Tuning a nanobody against a PqqD family chaperone

The target is a lasso peptide biosynthesis PqqD family chaperone from Gammaproteobacteria, and the binder is a nanobody. Every structure and binding outcome here is a computer prediction rather than a measurement.

Target: MSELTLDCKLRRKPDQIFTDMDGDTVMMVPETGNYFGISGTGSRIWELLEAPQSITDIVEQICNEYEVTEQQCQQDTLSFCQSLVDNQLVDIQS

Starting design: QVQLVESGGGLVQAGGSLRLSCAASGNSFDVYLMGWYRQTPGSQRELVATIYVRNNNYAGNTNYVDSVKGRFTISGDNAKNTVYLQMSSLKPEDTAVYYCNLLRFLTLHGEGYNYWGQGTQVTVSS

The predicted pose of the binder on its target:
Amino acid sequence: MSELTLDCKLRRKPDQIFTDMDGDTVMMVPETGNYFGISGTGSRIWELLEAPQSITDIVEQICNEYEVTEQQCQQDTLSFCQSLVDNQLVDIQS
Amino acid sequence: QVQLVESGGGLVQAGGSLRLSCAASGNSFDVYLMGWYRQTPGSQRELVATIYVRNNNYAGNTNYVDSVKGRFTISGDNAKNTVYLQMSSLKPEDTAVYYCNLLRFLTLHGEGYNYWGQGTQVTVSS
Repeated sequence: MSELTLDCKLRRKPDQIFTDMDGDTVMMVPETGNYFGISGTGSRIWELLEAPQSITDIVEQICNEYEVTEQQCQQDTLSFCQSLVDNQLVDIQS
Repeated sequence: QVQLVESGGGLVQAGGSLRLSCAASGNSFDVYLMGWYRQTPGSQRELVATIYVRNNNYAGNTNYVDSVKGRFTISGDNAKNTVYLQMSSLKPEDTAVYYCNLLRFLTLHGEGYNYWGQGTQVTVSS
């Protein structure tokens, strides 16, 4: 898997089956039968990815909504988004 | 590290009851979802019931697939780190291998992961 950069755009894959559970998300990937859960600030990022978003735009939104340093927010958001890509939950857009 | 051990499966006639148990060990997570999934040959595992666990408190929200609502009850025992699935009014279509699962949520500060038990067979004869 290629590493993400801040100008990469991501979007949720269109065929995701997921359930909202008290603000958390549990989803199943039909092709593999794997389940994934997303919680905390990650749930907000998942919402944003309903539409294509650059990682820069995601970081800006999260930093505005949560009390975190910009540097920590950037690193955490990159790592989280990389996990979404690695688990085939999002597509990298052109 | 995390280990899940299921028990309580077996053969039962339609309309009967069974209680599955899942004992968890090695878990140090603050928030996670435990649950029961089932699988028949040639199909994917499907969710049956879940329960939130927060700070080792097994009194969180529960969820059920529609086909088992009113017949199955998931519950937990904080002292034993164990979840149970009480199954009643069993039907032949409930026949499956039942798996215990612990789902650690993906967050900005922690990786997500699934832990699975070995499975226990439930067979409901007509």

Numbering runs sequentially along each chain. The binder's CDR3 lies along the target strand around G37 and reaches the neighbouring helices. CDR2 meets target M21, D22 and D24, while framework residues gather around target Y35. Each variant mutates the running best, initially the starting design.

1. In CDR3, L103 rests on target V26, F36 and G37, and L108 on target T41, I45, D76 and F80. How does L103R/L108V affect recognition? Result: Predicted recognition suffers greatly. No reliable binding arrangement emerges. A charge against nonpolar residues or a shorter reach toward the helices could be responsible.

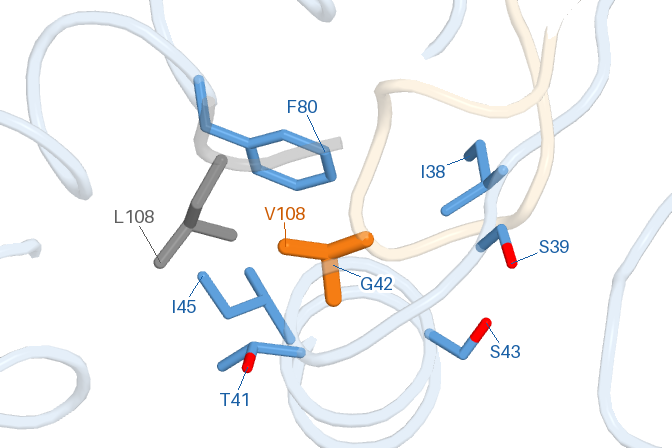
L108V, overlaid on the earlier pose near target T41, I45 and F80, with the old side chain gray, the new orange and target residues blue. In every panel, a dashed line is a polar contact in that particular model; the text goes by what most predictions agree on, which may be fewer bonds.

2. CDR3's L106 makes backbone hydrogen bonds with target G37 and S39 and contacts target I38, F80, S83 and L84. T107 leans on target S39. How does L106H/T107S stack up against the running best? Result: Behind it in predicted binding. Its placement is uncertain, perhaps because polar histidine suits leucine's greasy surroundings poorly.

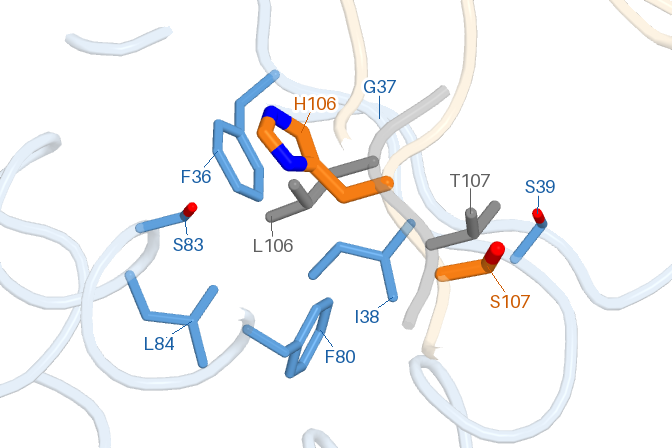
L106H/T107S beside target I38, S39, F80 and L84.

3. L103 sits against target V26, F36 and G37, while its neighbour R104 has no lasting target contact. Is L103V/R104K a weaker or stronger partner? Result: Much stronger, the prediction suggests, and it becomes the running best. V103 meets target Y35 and F36, and K104 stays unengaged. Binder R54 gains a salt bridge to target D24, L33 reaches target Y35 and L106 reaches target F36, though binder Q44, N63 and N114 lose contacts. The smaller valine may let the interface resettle, but neither mutation is tested alone.

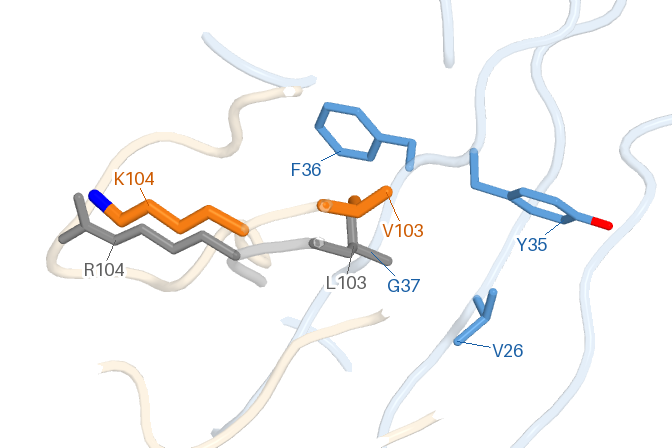
L103V/R104K near target V26, Y35, F36 and G37.

4. In CDR3, E111 hydrogen-bonds to target S83, and N114 to the backbone of target Y35. Would E111D/N114T outcompete the running best? Result: Yes, it is predicted to, and both mutations carry forward. D111 keeps the bond, T114 only grazes target Y35, and binder N61 now meets target M21. These contacts do not clearly explain the gain.

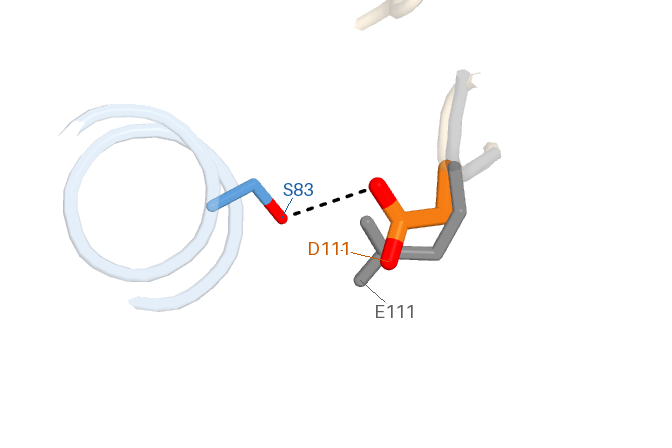
E111D beside target S83.

5. CDR1's V31 brushes target D24 and S39, and CDR2's R54 forms a salt bridge with target D24. Does V31H/R54N leave binding increased, decreased or unchanged? Result: About unchanged in the prediction, so the running best stays. H31 hydrogen-bonds to target D24, and N54 to target D22. Two new polar links may offset the lost bridge.

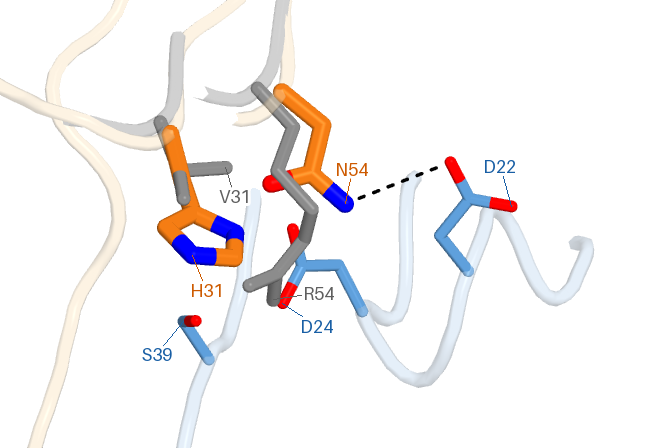
V31H/R54N near target D22, D24 and S39.

6. V31 lies lightly against target D24 and S39. L106 contacts target F36, F80 and S83 while pairing with the target backbone. What does V31T/L106P do to recognition? Result: It is expected to suffer badly. The complex has no dependable model. Proline lacks a backbone amide hydrogen, so it probably disrupts the pairing.

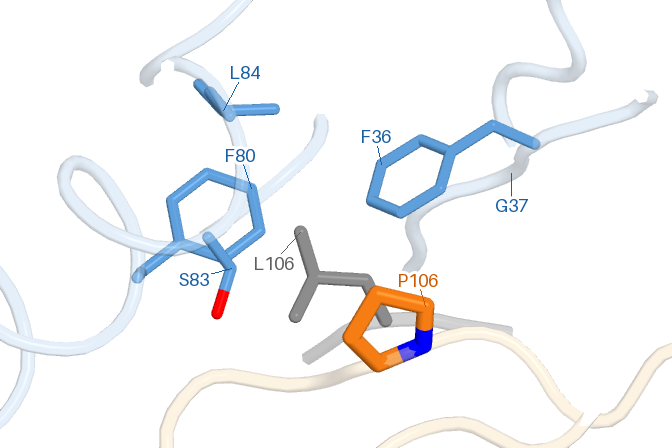
L106P among target F36, G37, F80 and S83.

7. R54 pairs with target D24, and L106 nestles among target F36, F80 and S83. How does R54H/L106T compare with the running best? Result: Far behind in predicted binding, with no convincing placement. Since the salt bridge went without evident cost in variant 5, suspicion falls more on the small, polar threonine.

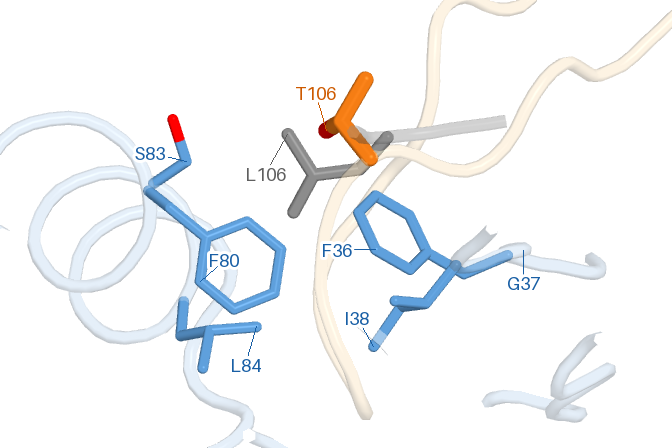
L106T, overlaid on the earlier pose near target F36, F80 and S83.

8. L108 lies on target T41, I45, D76 and F80, and neighbouring H109 skims target D76. Is L108F/H109F a weaker or stronger partner? Result: Weaker, as modelled. F108 keeps the same partners, F109 finds no stable contact, and binder T107 loses target S39. The bulky rings may shift the loop without adding useful packing.

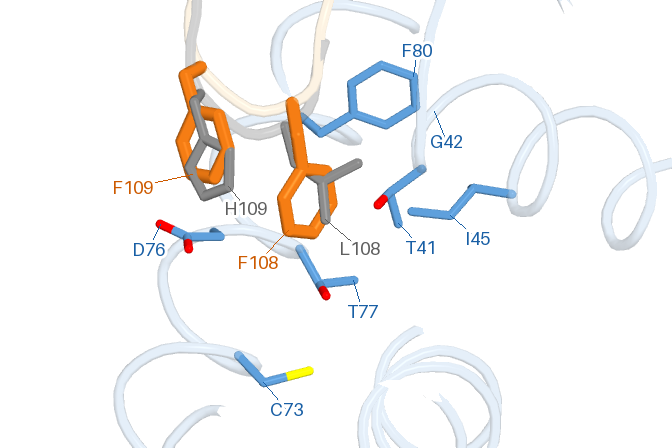
L108F/H109F near target T41, I45, D76 and F80.

9. L106 touches target F36, F80 and S83, and L108 touches target T41, I45, D76 and F80. Would L106F/L108I outcompete the running best? Result: No, it is predicted to lose. F106 keeps the backbone bonds and target F36, but trades target F80 and S83 for I38, N87 and L89. I108 retains only target T41 and D76, and binder T107 leaves target S39. Both positions lose target F80, suggesting that shape matters as well as hydrophobicity.

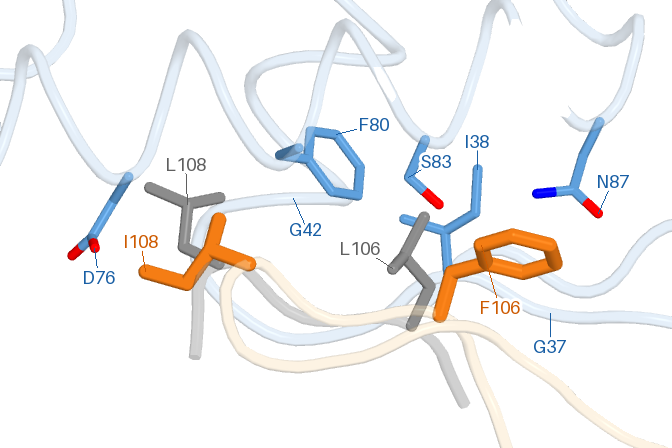
L106F/L108I near target I38, D76, F80 and N87.

10. CDR2's T50 rests on target Y35, and T107 on target S39. Does T50H/T107N increase binding, decrease it or leave it alone? Result: Predicted binding increases, making this the running best. H50 stays against target Y35, which loses binder V103 but gains a hydrogen bond from binder N63. N107 hydrogen-bonds to target S39. Better pairing with these two polar residues may explain the gain, though the mutations' shares are unknown.

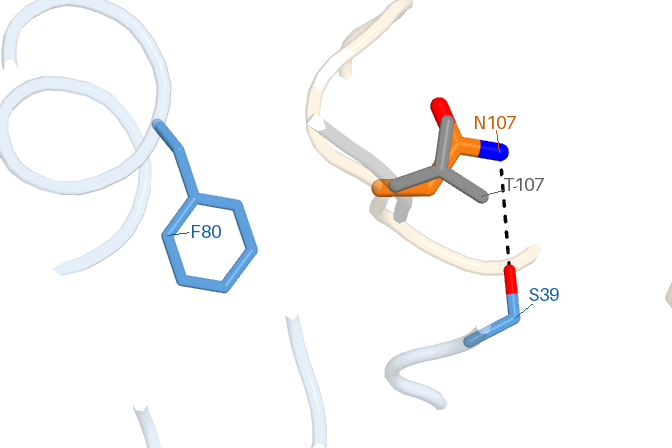
T107N near target S39 and F80.

11. CDR1's L33 contacts target Y35, and L106 sits by target F36, F80 and S83. How does L33I/L106I affect recognition? Result: Modelled recognition falls sharply, and no trustworthy arrangement is found. Isoleucine branches closer to the backbone than leucine and may fit either site poorly.

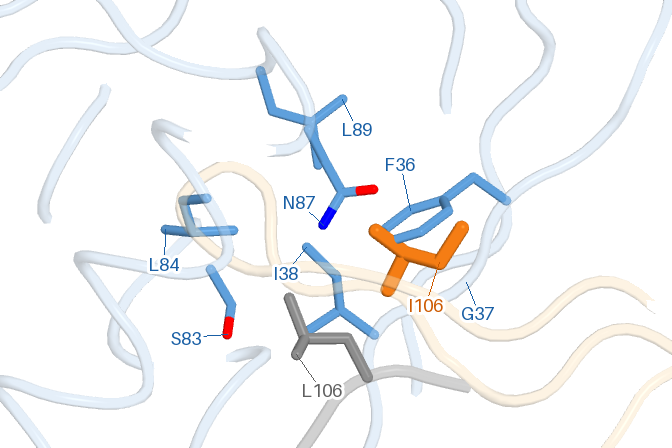
L106I, overlaid on the earlier pose near target F36, I38 and L84.

12. V103 touches target F36, while D111 now only brushes target S83 and N87. How does V103L/D111Y stack up against the running best? Result: Far behind it, by prediction. L103 contacts target Y35 and F36, Y111 just skims target S83, and binder V31 settles on target D24, but N107 loses its bond to target S39. Alongside variant 3, this hints that valine fits better than leucine, although the tyrosine could be at fault.

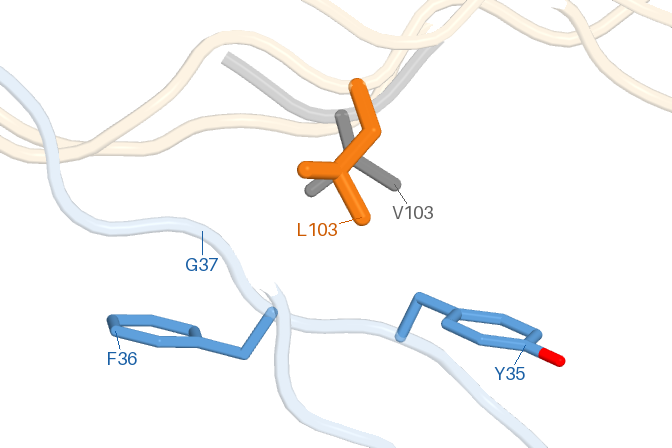
V103L near target Y35, F36 and G37.

13. CDR2's Y52 covers target M21, D22 and D24, hydrogen-bonding to D24 and the M21 backbone. L108 spans target T41, I45, D76 and F80. Is Y52H/L108A a weaker or stronger partner? Result: Weaker, the prediction indicates. H52 keeps target D24 and still touches M21, but loses D22 and the backbone bond. A108 reaches only target D76. Binder R54 gains a bond to the target D22 backbone, while N107 loses its bond to target S39. Both smaller side chains probably leave useful surface uncovered.

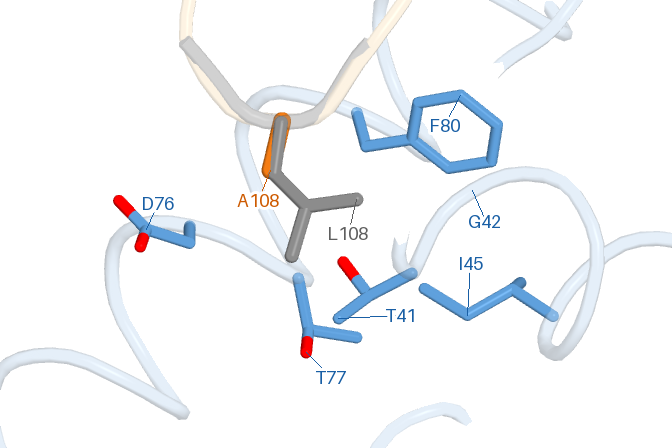
L108A near target T41, I45, D76 and F80.

14. Y52 engages target M21, D22 and D24, and CDR3's F105 spreads over target D24, V26, G37, I38 and S39. Would Y52D/F105V outcompete the running best? Result: No, it is expected to lose heavily. Its position on the target is unresolved. Aspartate may be repelled by the target's two aspartates, and valine cannot cover what a ring does.

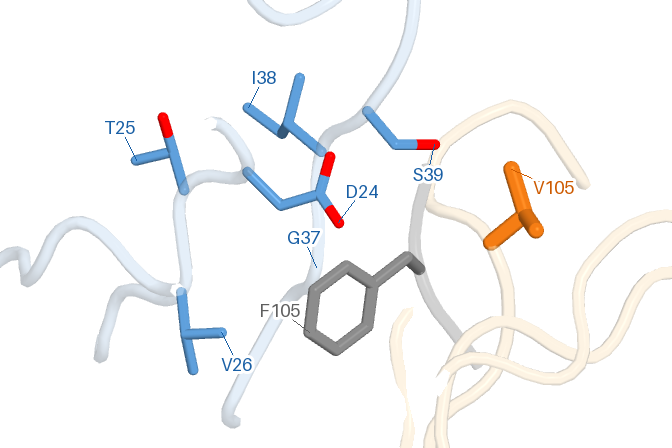
F105V near target D24, V26, G37 and I38.

15. F105 lies across target D24, V26 and G37 through S39, while D111 grazes target S83 and N87. Is binding increased, decreased or unchanged by F105S/D111Y? Result: Greatly decreased in the prediction, with no credible docking. Serine probably gives up the ring's broad packing, though D111Y also accompanied the drop in variant 12.

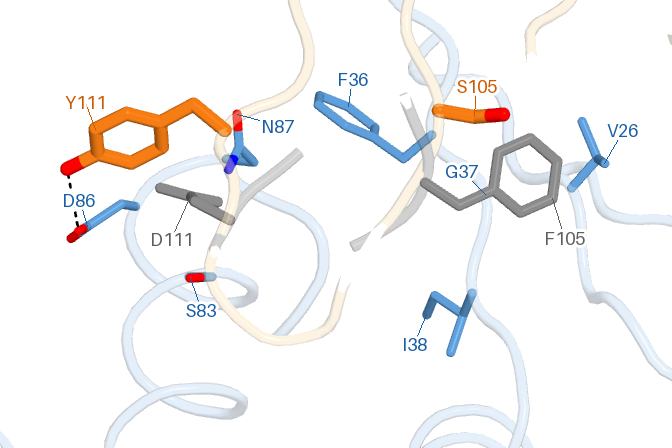
F105S/D111Y near target V26, G37, S83 and N87.

16. Y52 hydrogen-bonds to target M21 and D24, and N107 to target S39. What does Y52W/N107S do to recognition? Result: Predicted recognition suffers severely, and the binder cannot be placed with assurance. Tryptophan is bulkier and lacks tyrosine's hydroxyl, while serine may be too short to replace asparagine's bond.

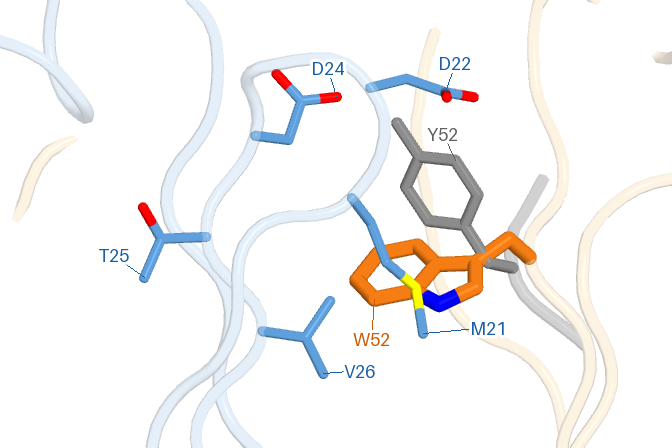
Y52W, overlaid on the earlier pose near target M21, D22 and D24.

The overall best is variant 10, carrying T50H/L103V/R104K/T107N/E111D/N114T. It is predicted to bind far better than the starting design, with a confidently modelled interface.

Final design: QVQLVESGGGLVQAGGSLRLSCAASGNSFDVYLMGWYRQTPGSQRELVAHIYVRNNNYAGNTNYVDSVKGRFTISGDNAKNTVYLQMSSLKPEDTAVYYCNLVKFLNLHGDGYTYWGQGTQVTVSS

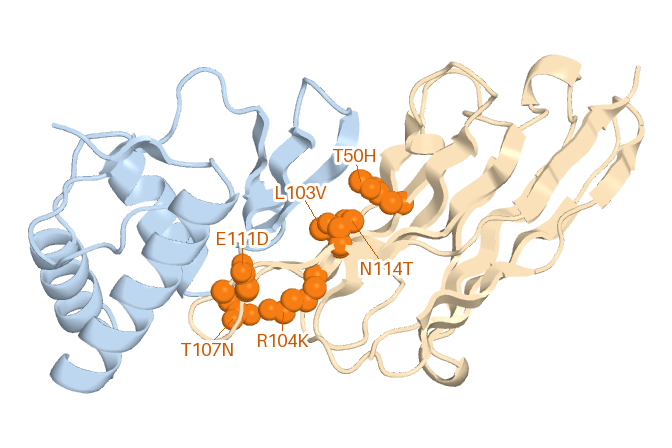
The final complex, with the target pale blue, the binder pale orange and side chains that differ from the start as orange spheres.

What does this target want? The predictions favor a CDR3 that pairs its backbone with target G37 and S39 and presents three hydrophobic side chains: F105 across the strands, L106 between target F36 and F80, and L108 against the helices. Around this core they favor a compact valine at binder position 103 and asparagine at 107 for target S39. In CDR2, Y52 supplies both a ring and hydrogen bonds for the patch from target M21 to D24, helped by R54 or a polar alternative. Binder L33, L47, H50 and N63 surround target Y35.

The predictions discourage proline, polar residues or early branching at binder position 106, shrinking 105, and tyrosine at 111. Every variant replacing Y52, L106 or L108 falls behind, even with similar side chains. Because all mutations come in pairs, these single-position preferences remain inferences.